# Editing an antibody Fv against an antitoxin domain

The target is the Antitoxin Xre/MbcA/ParS-like toxin-binding domain-containing protein from Burkholderiaceae.

Target sequence (residues unprefixed): MTSSDVNPLDTLASDACDLYTALQDTGHRAMDALRAMDPEVVEELLATFESEDRAAGWLISRTIGFGGHSALDLLAQRKREQVMDVIHHLRYGFCA

Starting Fv (heavy chain H:, light chain L:, each numbered sequentially): VH: EVQLQQSGAELVKPGASVKLSCTASGFSITDDFMHWVKQRPEQGLEWIGRIDAEDDDTKYDPKFQGKATITADTSSNTAYLQLSSLTSEDTAVYYCARLRGMYYWGQGTTLTVSS VL: DIVLTQSQKFMSTSVGDRVSVTCKASQNIRKFLAWYQQKPGQSPKALIYSATSRYSGVPDRFTGSGSGTDFTLTISNVQSEDLAEYFCQQDKNAIKTFGGGTKLEIK

A model of the two together, with the target as the first chain:
Amino acid sequence: MTSSDVNPLDTLASDACDLYTALQDTGHRAMDALRAMDPEVVEELLATFESEDRAAGWLISRTIGFGGHSALDLLAQRKREQVMDVIHHLRYGFCA
Amino acid sequence: EVQLQQSGAELVKPGASVKLSCTASGFSITDDFMHWVKQRPEQGLEWIGRIDAEDDDTKYDPKFQGKATITADTSSNTAYLQLSSLTSEDTAVYYCARLRGMYYWGQGTTLTVSS
Amino acid sequence: DIVLTQSQKFMSTSVGDRVSVTCKASQNIRKFLAWYQQKPGQSPKALIYSATSRYSGVPDRFTGSGSGTDFTLTISNVQSEDLAEYFCQQDKNAIKTFGGGTKLEIK
């Protein structure tokens, strides 16, 4: 790529977009894996987010409640109940 | 501290339309779903639908498709339920509720459809 | 389309009694069931979520039980202020449905 013809912010924005897409794809693959390994978690996610896309996106998003880790990170570490607790707070609120 | 304040009672004629409002305080309506629920005497509670005000995504019970339209105005922190082609079957109390588990409820708005 | 059936429309009891309100789902909804109380002239109040969990501030005499298709709300040591209509509600799907309600009368 020649530097004289390209705004560097355009290139960086394009790179970021590609990375967001790859993360979302990874989230969908995680949903597929969870469907085989732990279908109860998938049911909880779909009941809460009402969309495969939203659930996939949430799985790979960094969450302050998880110390900056994603829900997928915690599930991989076998911290299933910690993830389920947060899902229930999202659905039922503070009084749950 | 979370409150849902609904608009006042309505008396309308058959065939008209009405728009009921639900104004939130203590939170932004973009933070979670806003639901509408119908209650007629002897008929119990019927879920109408909900809106995600962040992207205006709506879901409706099929029984209310074409009858109900749910909208939101984030600048006034208000959700709306519009009911069209009113009949006596639309006479009911209408509630708004917040969260996917519907923990927070408004006080209800009585709609009477009478000739 | 998930139908919830509350077979008892009316129940009558006395202060101090134990009563059970039942709810049957037309399909397996695991623990995606809530219970609401509606006192005369008031908005519904959420009691139970996830079939068995009480919301904060709900007296422990209210107990939710069941999973799958058969659910029960049990009220032990019934109090006069428990005069209300009780509704079950499923939240498994985006489209929510309610049971037909059970009116509890206190003699």
């Amino acid at each position: 790529m020649t530097s004289s013809d390209v705004n560097p912010l355009d290139t960086l924005a394009s790179d970021a977009c590609d990375l967001y897409t790859a993360l979302q794809d990874t989230g969908h693959r995680a949903m597929d894996a969870l469907r085989a390994m732990d279908p109860e978690v998938v049911e909880e996610l779909l009941a809460t987010f009402e969309s495969e896309d939203r659930a996939a996106g949430w799985l790979i998003s960094r969450t302050i409640g998880f110390g900056g880790h994603s829900a997928l990170d915690l599930l991989a570490q076998r911290k299933r109940e910690q993830v389920m607790d947060v899902i229930h707070h999202l659905r039922y609120g503070f009084c749950a | 501290e979370v409150q849902l304040q609904q608009s006042g009672a309505e008396l309308v004629k058959p065939g008209a339309s009405v728009k009921l409002s639900c104004t939130a305080s203590g939170f932004s309506i973009t933070d979670d779903f806003m639901h509408w629920v119908k209650q007629r005497p002897e008929q119990g509670l019927e879920w109408i639908g909900r809106i995600d005000a962040e992207d205006d995504d709506t879901k409706y019970d099929p029984k209310f498709q074409g009858k109900a339209t749910i909208t939101a105005d984030t600048s006034s922190n208000t959700a709306y339920l519009q009911l069209s082609s009113l009949t006596s079957e639309d006479t009911a109390v209408y509630y708004c509720a917040r969260l996917r588990g519907m923990y927070y409820w408004g006080q209800g708005t009585t709609l009477t459809v009478s000739s | 389309d998930i139908v919830l059936t509350q077979s008892q429309k009316f129940m009558s009891t006395s202060v101090g009694d134990r009563v059970s309100v039942t709810c049957k789902a037309s399909q397996n909804i695991r623990k995606f069931l809530a219970w609401y109380q509606q006192k005369p002239g008031q908005s519904p109040k959420a009691l139970i979520y996830s079939a068995t969990s009480r919301y904060s501030g709900v007296p422990d005499r209210f107990t939710g039980s069941g999973s799958g298709t058969d659910f029960t709300l049990t009220i032990s040591n019934v109090q006069s202020e428990d005069l209300a209509e009780y509704f079950c509600q499923q939240d498994k799907n985006a489209i929510k449905t309610f049971g037909g309600g059970t009116k509890l009368e206190i003699k």

Nothing here is measured in a laboratory: the structures are computed, and every effect is judged by how a prediction model scores the interface.

## Variant 1: H:R100Q + H:Y103G + L:Y55F

H:Arg100 hydrogen-bonds to the backbone of target Thr48 and lies against Thr48 and Arg91. H:Tyr103 touches Cys95, and L:Tyr55 touches Tyr92 and Ala96. Predicted binding is reduced relative to the starting design, which remains the current lead. The variant cannot be placed reliably, so the lost charge, ring and hydroxyl are all possible causes.

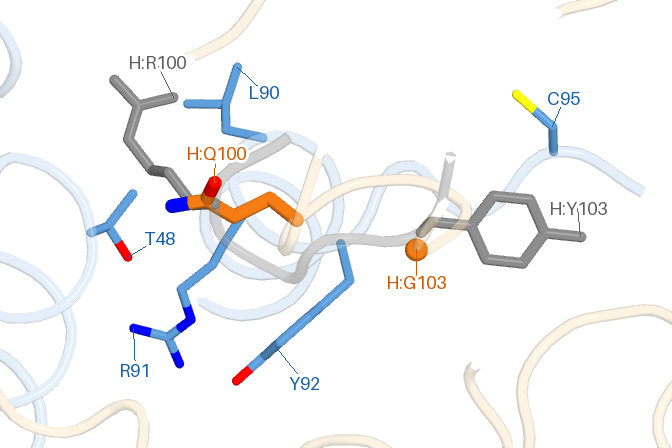
H:R100Q and H:Y103G near Thr48, Arg91 and Cys95, with old side chains gray, new ones orange and target residues blue. These views use one predicted model apiece and draw its polar contacts as dashes; a bond that most other predictions lack is treated as absent in the text.

## Variant 2: H:R50V + L:Y55V + L:S56T

H:Arg50 forms a salt bridge with target Glu50, although it sits near the like-charged Arg54. L:Tyr55 contacts Tyr92 and Ala96, while L:Ser56 lies against Cys95, sharing a backbone hydrogen bond. The combination is computed to be unfavorable, and its position on the target is uncertain. Valine can replace neither a salt bridge nor a broad aromatic surface, which may explain the loss.

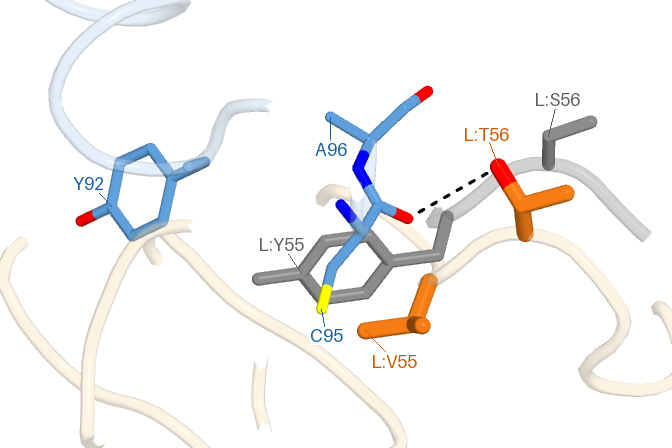
L:Y55V and L:S56T beside Tyr92, Cys95 and Ala96.

## Variant 3: L:F32Y + L:K96L

L:Phe32 in CDR-L1 rests on helical residues Glu43, Glu44, Ala47 and Arg91, and L:Lys96 in CDR-L3 pairs with Glu50. These edits are predicted to destabilize the complex greatly, leaving no dependable binding geometry. Leucine removes a countercharge for Glu50, and the added hydroxyl may crowd a snug site.

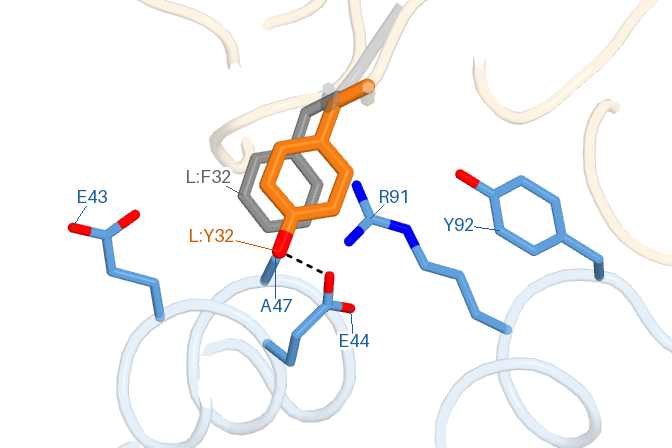
L:F32Y among Glu43, Glu44, Ala47 and Arg91.

## Variant 4: H:D52N + H:Y103F

H:Asp52 is one of three CDR-H2 aspartates bridging to Arg54, and H:Tyr103 contacts Cys95. Predicted binding is essentially unchanged, and the starting design stays the current lead. H:Asn52 only grazes Arg54 and H:Phe103 has no persistent contact, while H:Arg100 gains a hydrogen bond to the Ala47 backbone. The two remaining aspartates may be enough for Arg54.

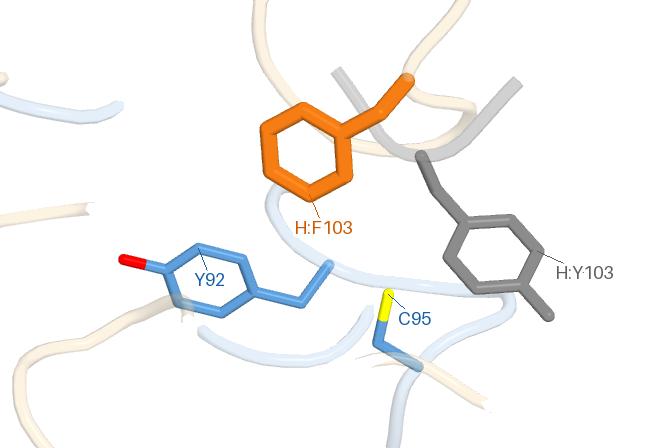
H:Y103F with Tyr92 and Cys95.

## Variant 5: H:D57W + H:R100K

H:Asp57 is another partner of Arg54, while H:Arg100 in CDR-H3 touches Thr48 and Arg91 and bonds to the Thr48 backbone. The variant is superior by the score and becomes the current lead. H:Trp57 spreads across Glu50, Ser51 and Arg54, and H:Lys100 keeps the packing without the hydrogen bond. Trading a possibly redundant salt bridge for a broad indole surface is a plausible gain, though neither edit is tested alone.

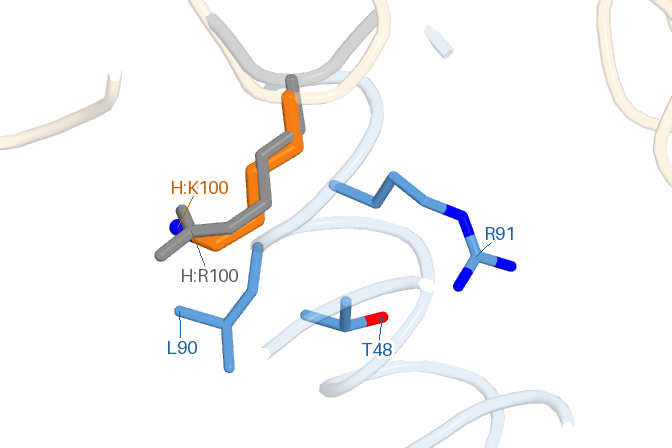
H:R100K beside Thr48, Leu90 and Arg91.

## Variant 6: H:L99I + L:F32W

H:Leu99 only brushes Tyr92 and Gly93, whereas L:Phe32 sits against Glu43, Glu44, Ala47 and Arg91. Predicted binding is sharply reduced, and no trustworthy arrangement emerges. Like tyrosine earlier, tryptophan may be too large for L:32, although the β-branched isoleucine could also disturb CDR-H3.

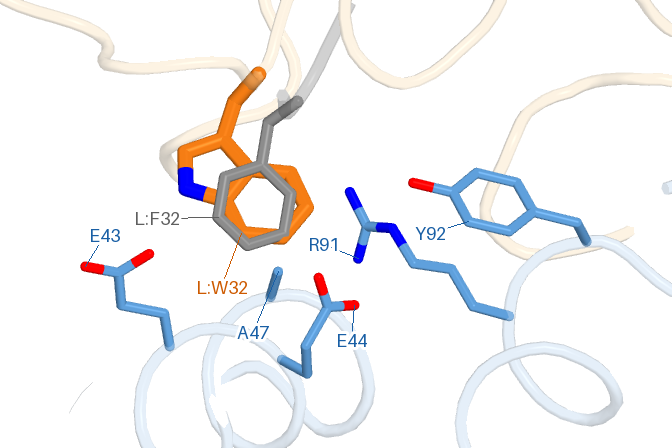
L:F32W with Glu43, Glu44, Ala47 and Arg91.

## Variant 7: L:Y49Q + L:Y55V

Framework residue L:Tyr49 contacts Tyr92 and Ala96, and in the current lead L:Tyr55 contacts Cys95 and Ala96. Replacing both is computed to be highly unfavorable. The new contacts are uncertain, but the two rings probably provide a platform for the target's C-terminal end that smaller side chains cannot supply.

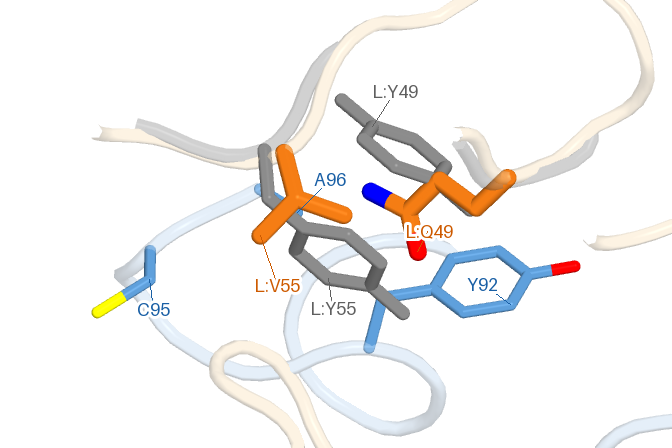
L:Y49Q and L:Y55V near Tyr92, Cys95 and Ala96, with the variant laid onto the earlier design's pose.

## Variant 8: H:G101N + H:Y104R + L:S56P

H:Gly101 and L:Ser56 make backbone-to-backbone hydrogen bonds with Arg91 and Cys95, respectively, and H:Tyr104 lightly touches Cys95. This variant is inferior by the score. H:Asn101 now meets Tyr92, L:Pro56 meets Phe94, and H:Arg104 finds no stable partner. Losing both backbone bonds is a likely cause: proline has no amide hydrogen to donate, and a side chain at H:101 may prevent close approach.

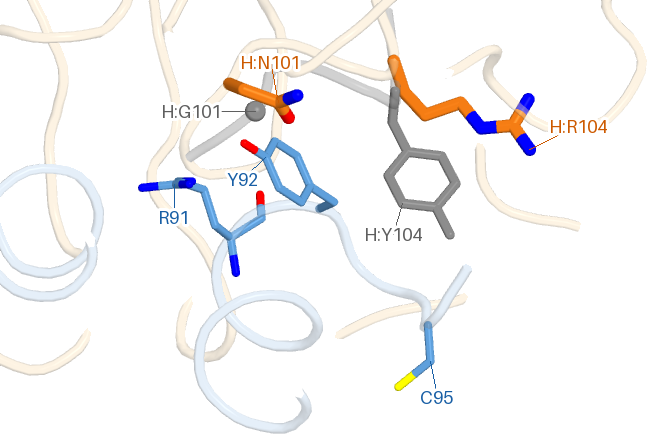
H:G101N and H:Y104R with Arg91, Tyr92 and Cys95.

## Variant 9: L:A94P + L:K96R

Both CDR-L3 residues face Glu50, L:Ala94 through packing and L:Lys96 through a salt bridge. The pair is predicted to stabilize the complex and is carried into the current lead. L:Pro94 and L:Arg96 make the same kinds of contact as before, so the contacts alone do not explain the gain. Proline may stiffen the loop, and arginine may engage the carboxylate more fully.

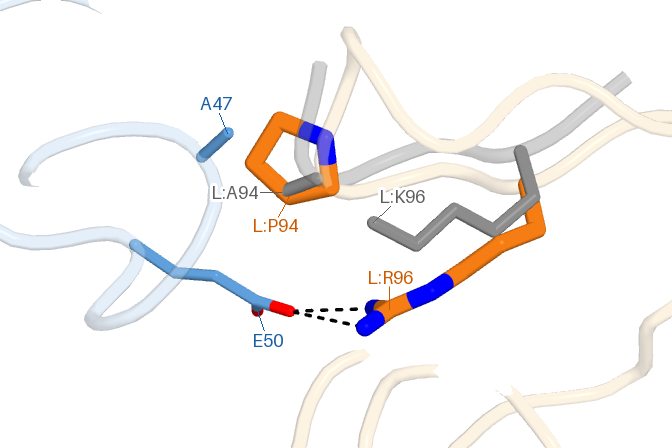
L:A94P and L:K96R near Ala47 and Glu50.

## Variant 10: H:F33L + H:K100Y

H:Phe33 in CDR-H1 lies against Glu50, and H:Lys100 against Thr48 and Arg91. Predicted binding is greatly reduced. H:Leu33 scarcely reaches Glu50, while H:Tyr100 touches Ala47, Thr48, Arg91 and Tyr92 and bonds to the Ala47 backbone. These extra contacts apparently fail to offset the thinner packing on Glu50, the lost positive charge, or both.

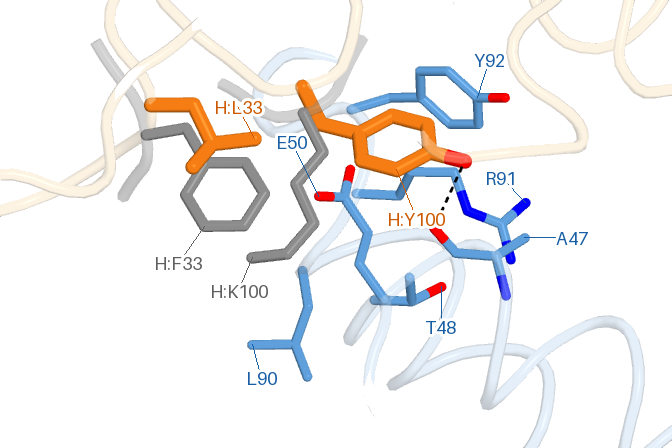
H:F33L and H:K100Y with Ala47, Thr48, Glu50, Arg91 and Tyr92.

## Variant 11: H:G101E + L:Y55S + L:S56G

H:Gly101 bonds to the Arg91 backbone, while L:Tyr55 and L:Ser56 together hold Cys95 and Ala96. The edits are predicted to destabilize the complex severely. H:Glu101 touches Arg91 and Tyr92 but loses the backbone bond, and both CDR-L2 positions let go of the target. H:Lys100 gains a salt bridge to Glu50 and a bond to Ala47, which seem poor compensation for the loosened C-terminal end.

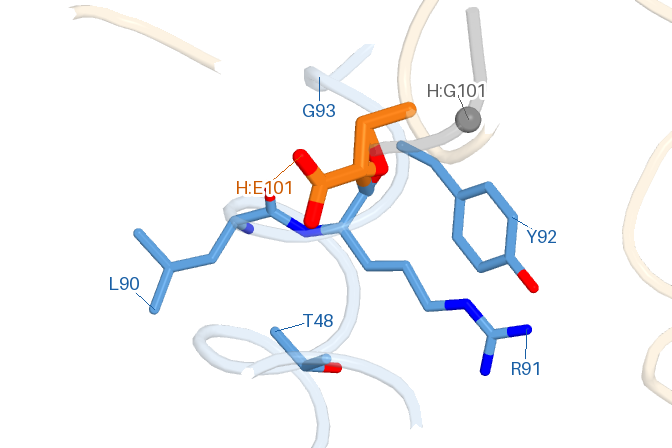
H:G101E near Thr48, Arg91, Tyr92 and Gly93.

## Variant 12: L:P94Y + L:R96H

L:Pro94 rests on Glu50, and L:Arg96 forms a salt bridge with it. By the score, the variant is far inferior to the current lead. L:Tyr94 still touches Glu50, but L:His96 offers only a hydrogen bond. H:Lys100 picks up a bridge to Glu50, while L:Tyr49 and L:Tyr55 lose Ala96. The shorter, mostly neutral histidine or the bulky tyrosine may shift the fit across the interface.

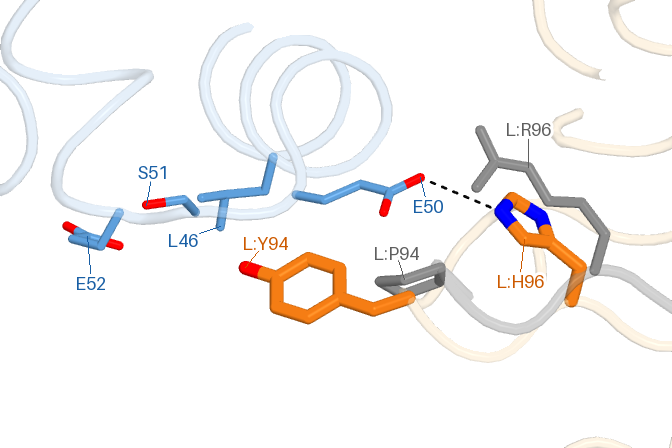
L:P94Y and L:R96H with Leu46, Glu50, Ser51 and Glu52.

## Variant 13: H:F33N + H:W57Q

H:Phe33 contacts Glu50, and H:Trp57 covers Glu50, Ser51 and Arg54. Exchanging both rings for amides is computed to be strongly unfavorable. H:Asn33 hardly touches Glu50, and H:Gln57 makes no lasting contact. L:Pro94 also leaves Glu50, and L:Arg30 loses its bridge to Glu44, suggesting that the aromatic surfaces help seat the whole Fv.

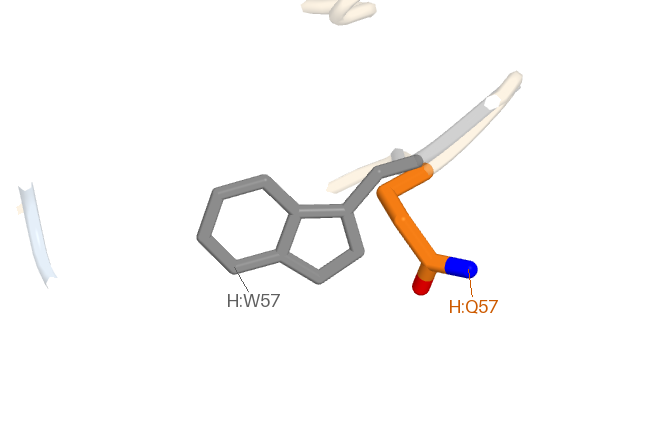
H:F33N + H:W57Q, shown at H:W57Q with the old binder laid onto the new pose and no target residue close enough to draw.

## Variant 14: L:S50R + L:D91K

L:Ser50 grazes Tyr92, and in the current lead L:Asp91 only lightly touches Ala47, Arg91 and Tyr92. Predicted binding is much reduced, and the model finds no convincing placement. Two long cations near target Arg91 may bring repulsion or crowding, so sparse contact need not mean that a position accepts anything.

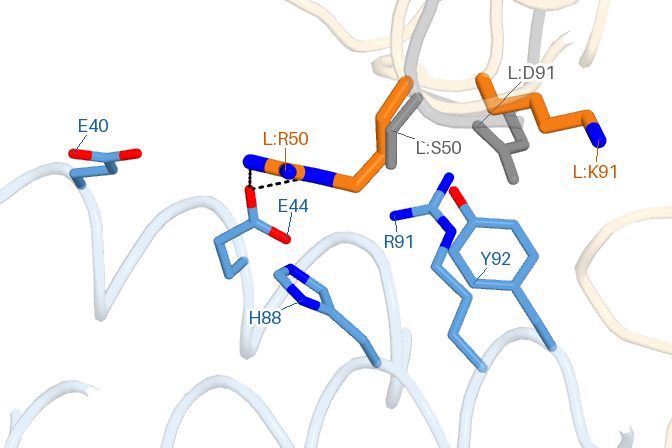
L:S50R and L:D91K with Glu40, Glu44, His88, Arg91 and Tyr92.

## Variant 15: L:K31N + L:S50H + L:S53N

L:Lys31 and L:Ser53 have no consistent target contact, and L:Ser50 just reaches Tyr92. Predicted binding is improved, and the variant becomes the current lead. L:His50 hydrogen-bonds to Glu44 and lies against Tyr92, L:Asn31 brushes Glu44, and L:Asn53 stays clear. A compact polar ring plausibly suits a site between an acid and an aromatic residue, but the three edits share the credit.

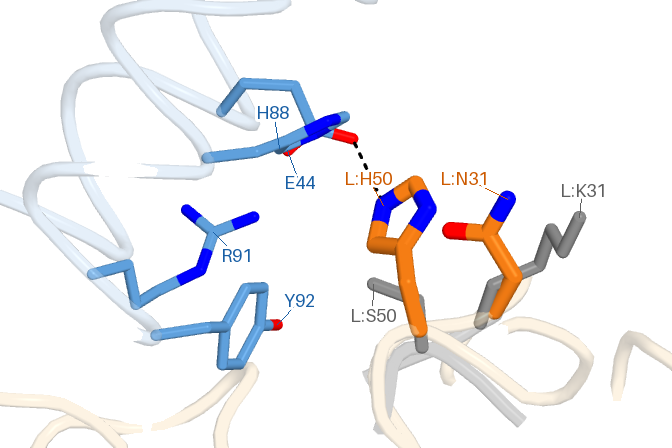
L:S50H and L:K31N near Glu44, His88, Arg91 and Tyr92.

## Variant 16: H:L99G + L:R30K + L:K92R

L:Arg30 forms salt bridges with Glu40, Glu43 and Glu44. H:Leu99 skims Arg91, Tyr92 and Gly93, and L:Lys92 skims Glu43 and Ala47. The set is computed to be unfavorable. L:Lys30 and L:Arg92 both bridge only to Glu43, H:Gly99 grazes Arg91, and L:Asp91 loses its hydrogen bond to Tyr92. Lysine probably cannot span the acidic cluster as arginine does, and glycine may loosen CDR-H3.

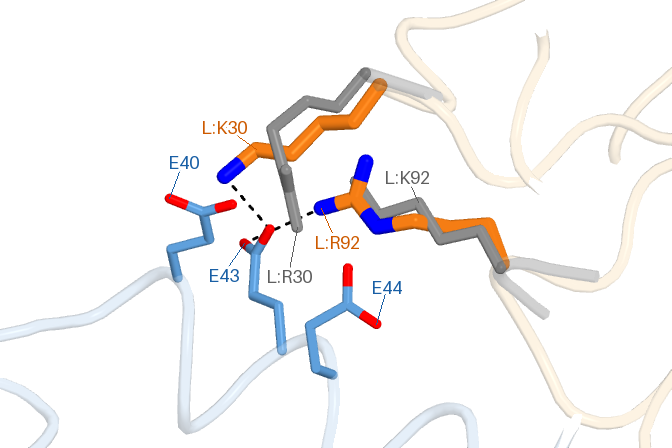
L:R30K and L:K92R with Glu40, Glu43 and Glu44.

## Variant 17: H:D52L + L:F32W + L:Y49R

H:Asp52 pairs with Arg54, L:Phe32 contacts Glu43, Glu44, Ala47 and Arg91, and L:Tyr49 supports Tyr92 and Ala96. Together the edits are predicted to destabilize the complex greatly, and its geometry is unresolved. Given the tolerated H:D52N, the lost salt bridge seems a less likely cause than the light-chain edits, both at positions changed in earlier unfavorable variants.

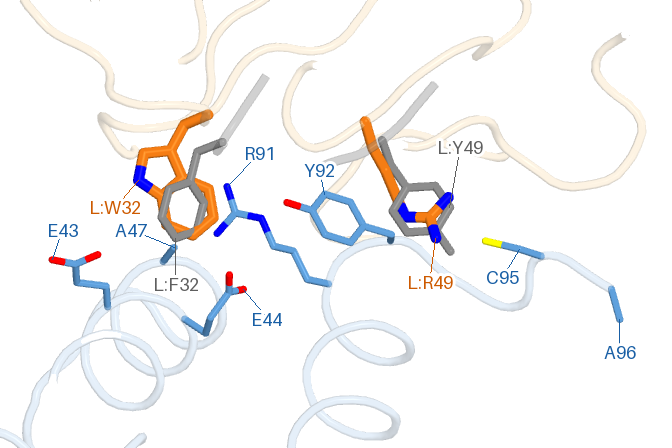
L:F32W and L:Y49R near Glu43, Glu44, Ala47, Arg91, Tyr92 and Ala96.

## The final design

The best design is variant 15, which accumulates H:D57W + H:R100K + L:K31N + L:S50H + L:S53N + L:A94P + L:K96R. It is far superior to the start by the score, and its interface is predicted with moderate confidence.

Final sequence: VH: EVQLQQSGAELVKPGASVKLSCTASGFSITDDFMHWVKQRPEQGLEWIGRIDAEDDWTKYDPKFQGKATITADTSSNTAYLQLSSLTSEDTAVYYCARLKGMYYWGQGTTLTVSS VL: DIVLTQSQKFMSTSVGDRVSVTCKASQNIRNFLAWYQQKPGQSPKALIYHATNRYSGVPDRFTGSGSGTDFTLTISNVQSEDLAEYFCQQDKNPIRTFGGGTKLEIK

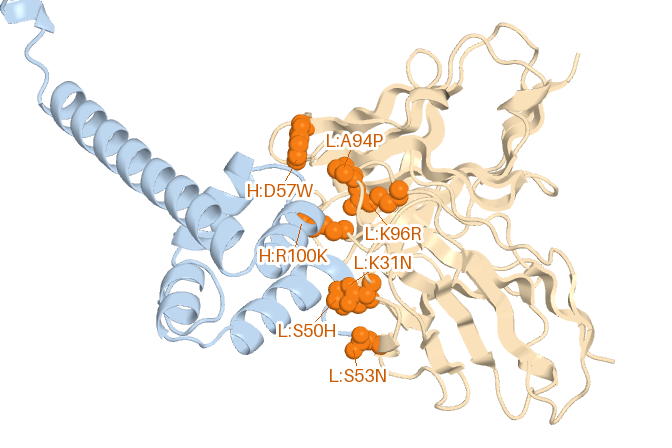
The final complex, with the target pale blue, the binder pale orange and side chains that differ from the start as orange spheres.

## What the predictions favor

Every variant combines edits, so these preferences are inferences.

Around target Glu50, the predictions favor positive charges at H:Arg50 and L:Arg96, with packing from H:Phe33, H:Trp57 and L:Pro94. Neighboring Arg54 pairs with H:Asp52 and H:Asp55, but does not appear to need every available acid.

At the acidic helix bearing Glu40, Glu43 and Glu44, they favor the wide reach of L:Arg30, a ring no larger than phenylalanine at L:32, and L:His50 linking Glu44 with Tyr92.

Along the C-terminal stretch from Arg91 to Ala96, they favor tyrosines at L:49 and L:55, an acid at L:91, and the backbone hydrogen bonds of H:Gly101 and L:Ser56. A long, positive side chain suits H:100, beside Thr48 and Arg91.

Changes to avoid include enlarging L:Phe32, shrinking the aromatic platforms, adding a side chain at H:101, removing the cations around Glu50, and placing long cations at L:50 and L:91 together.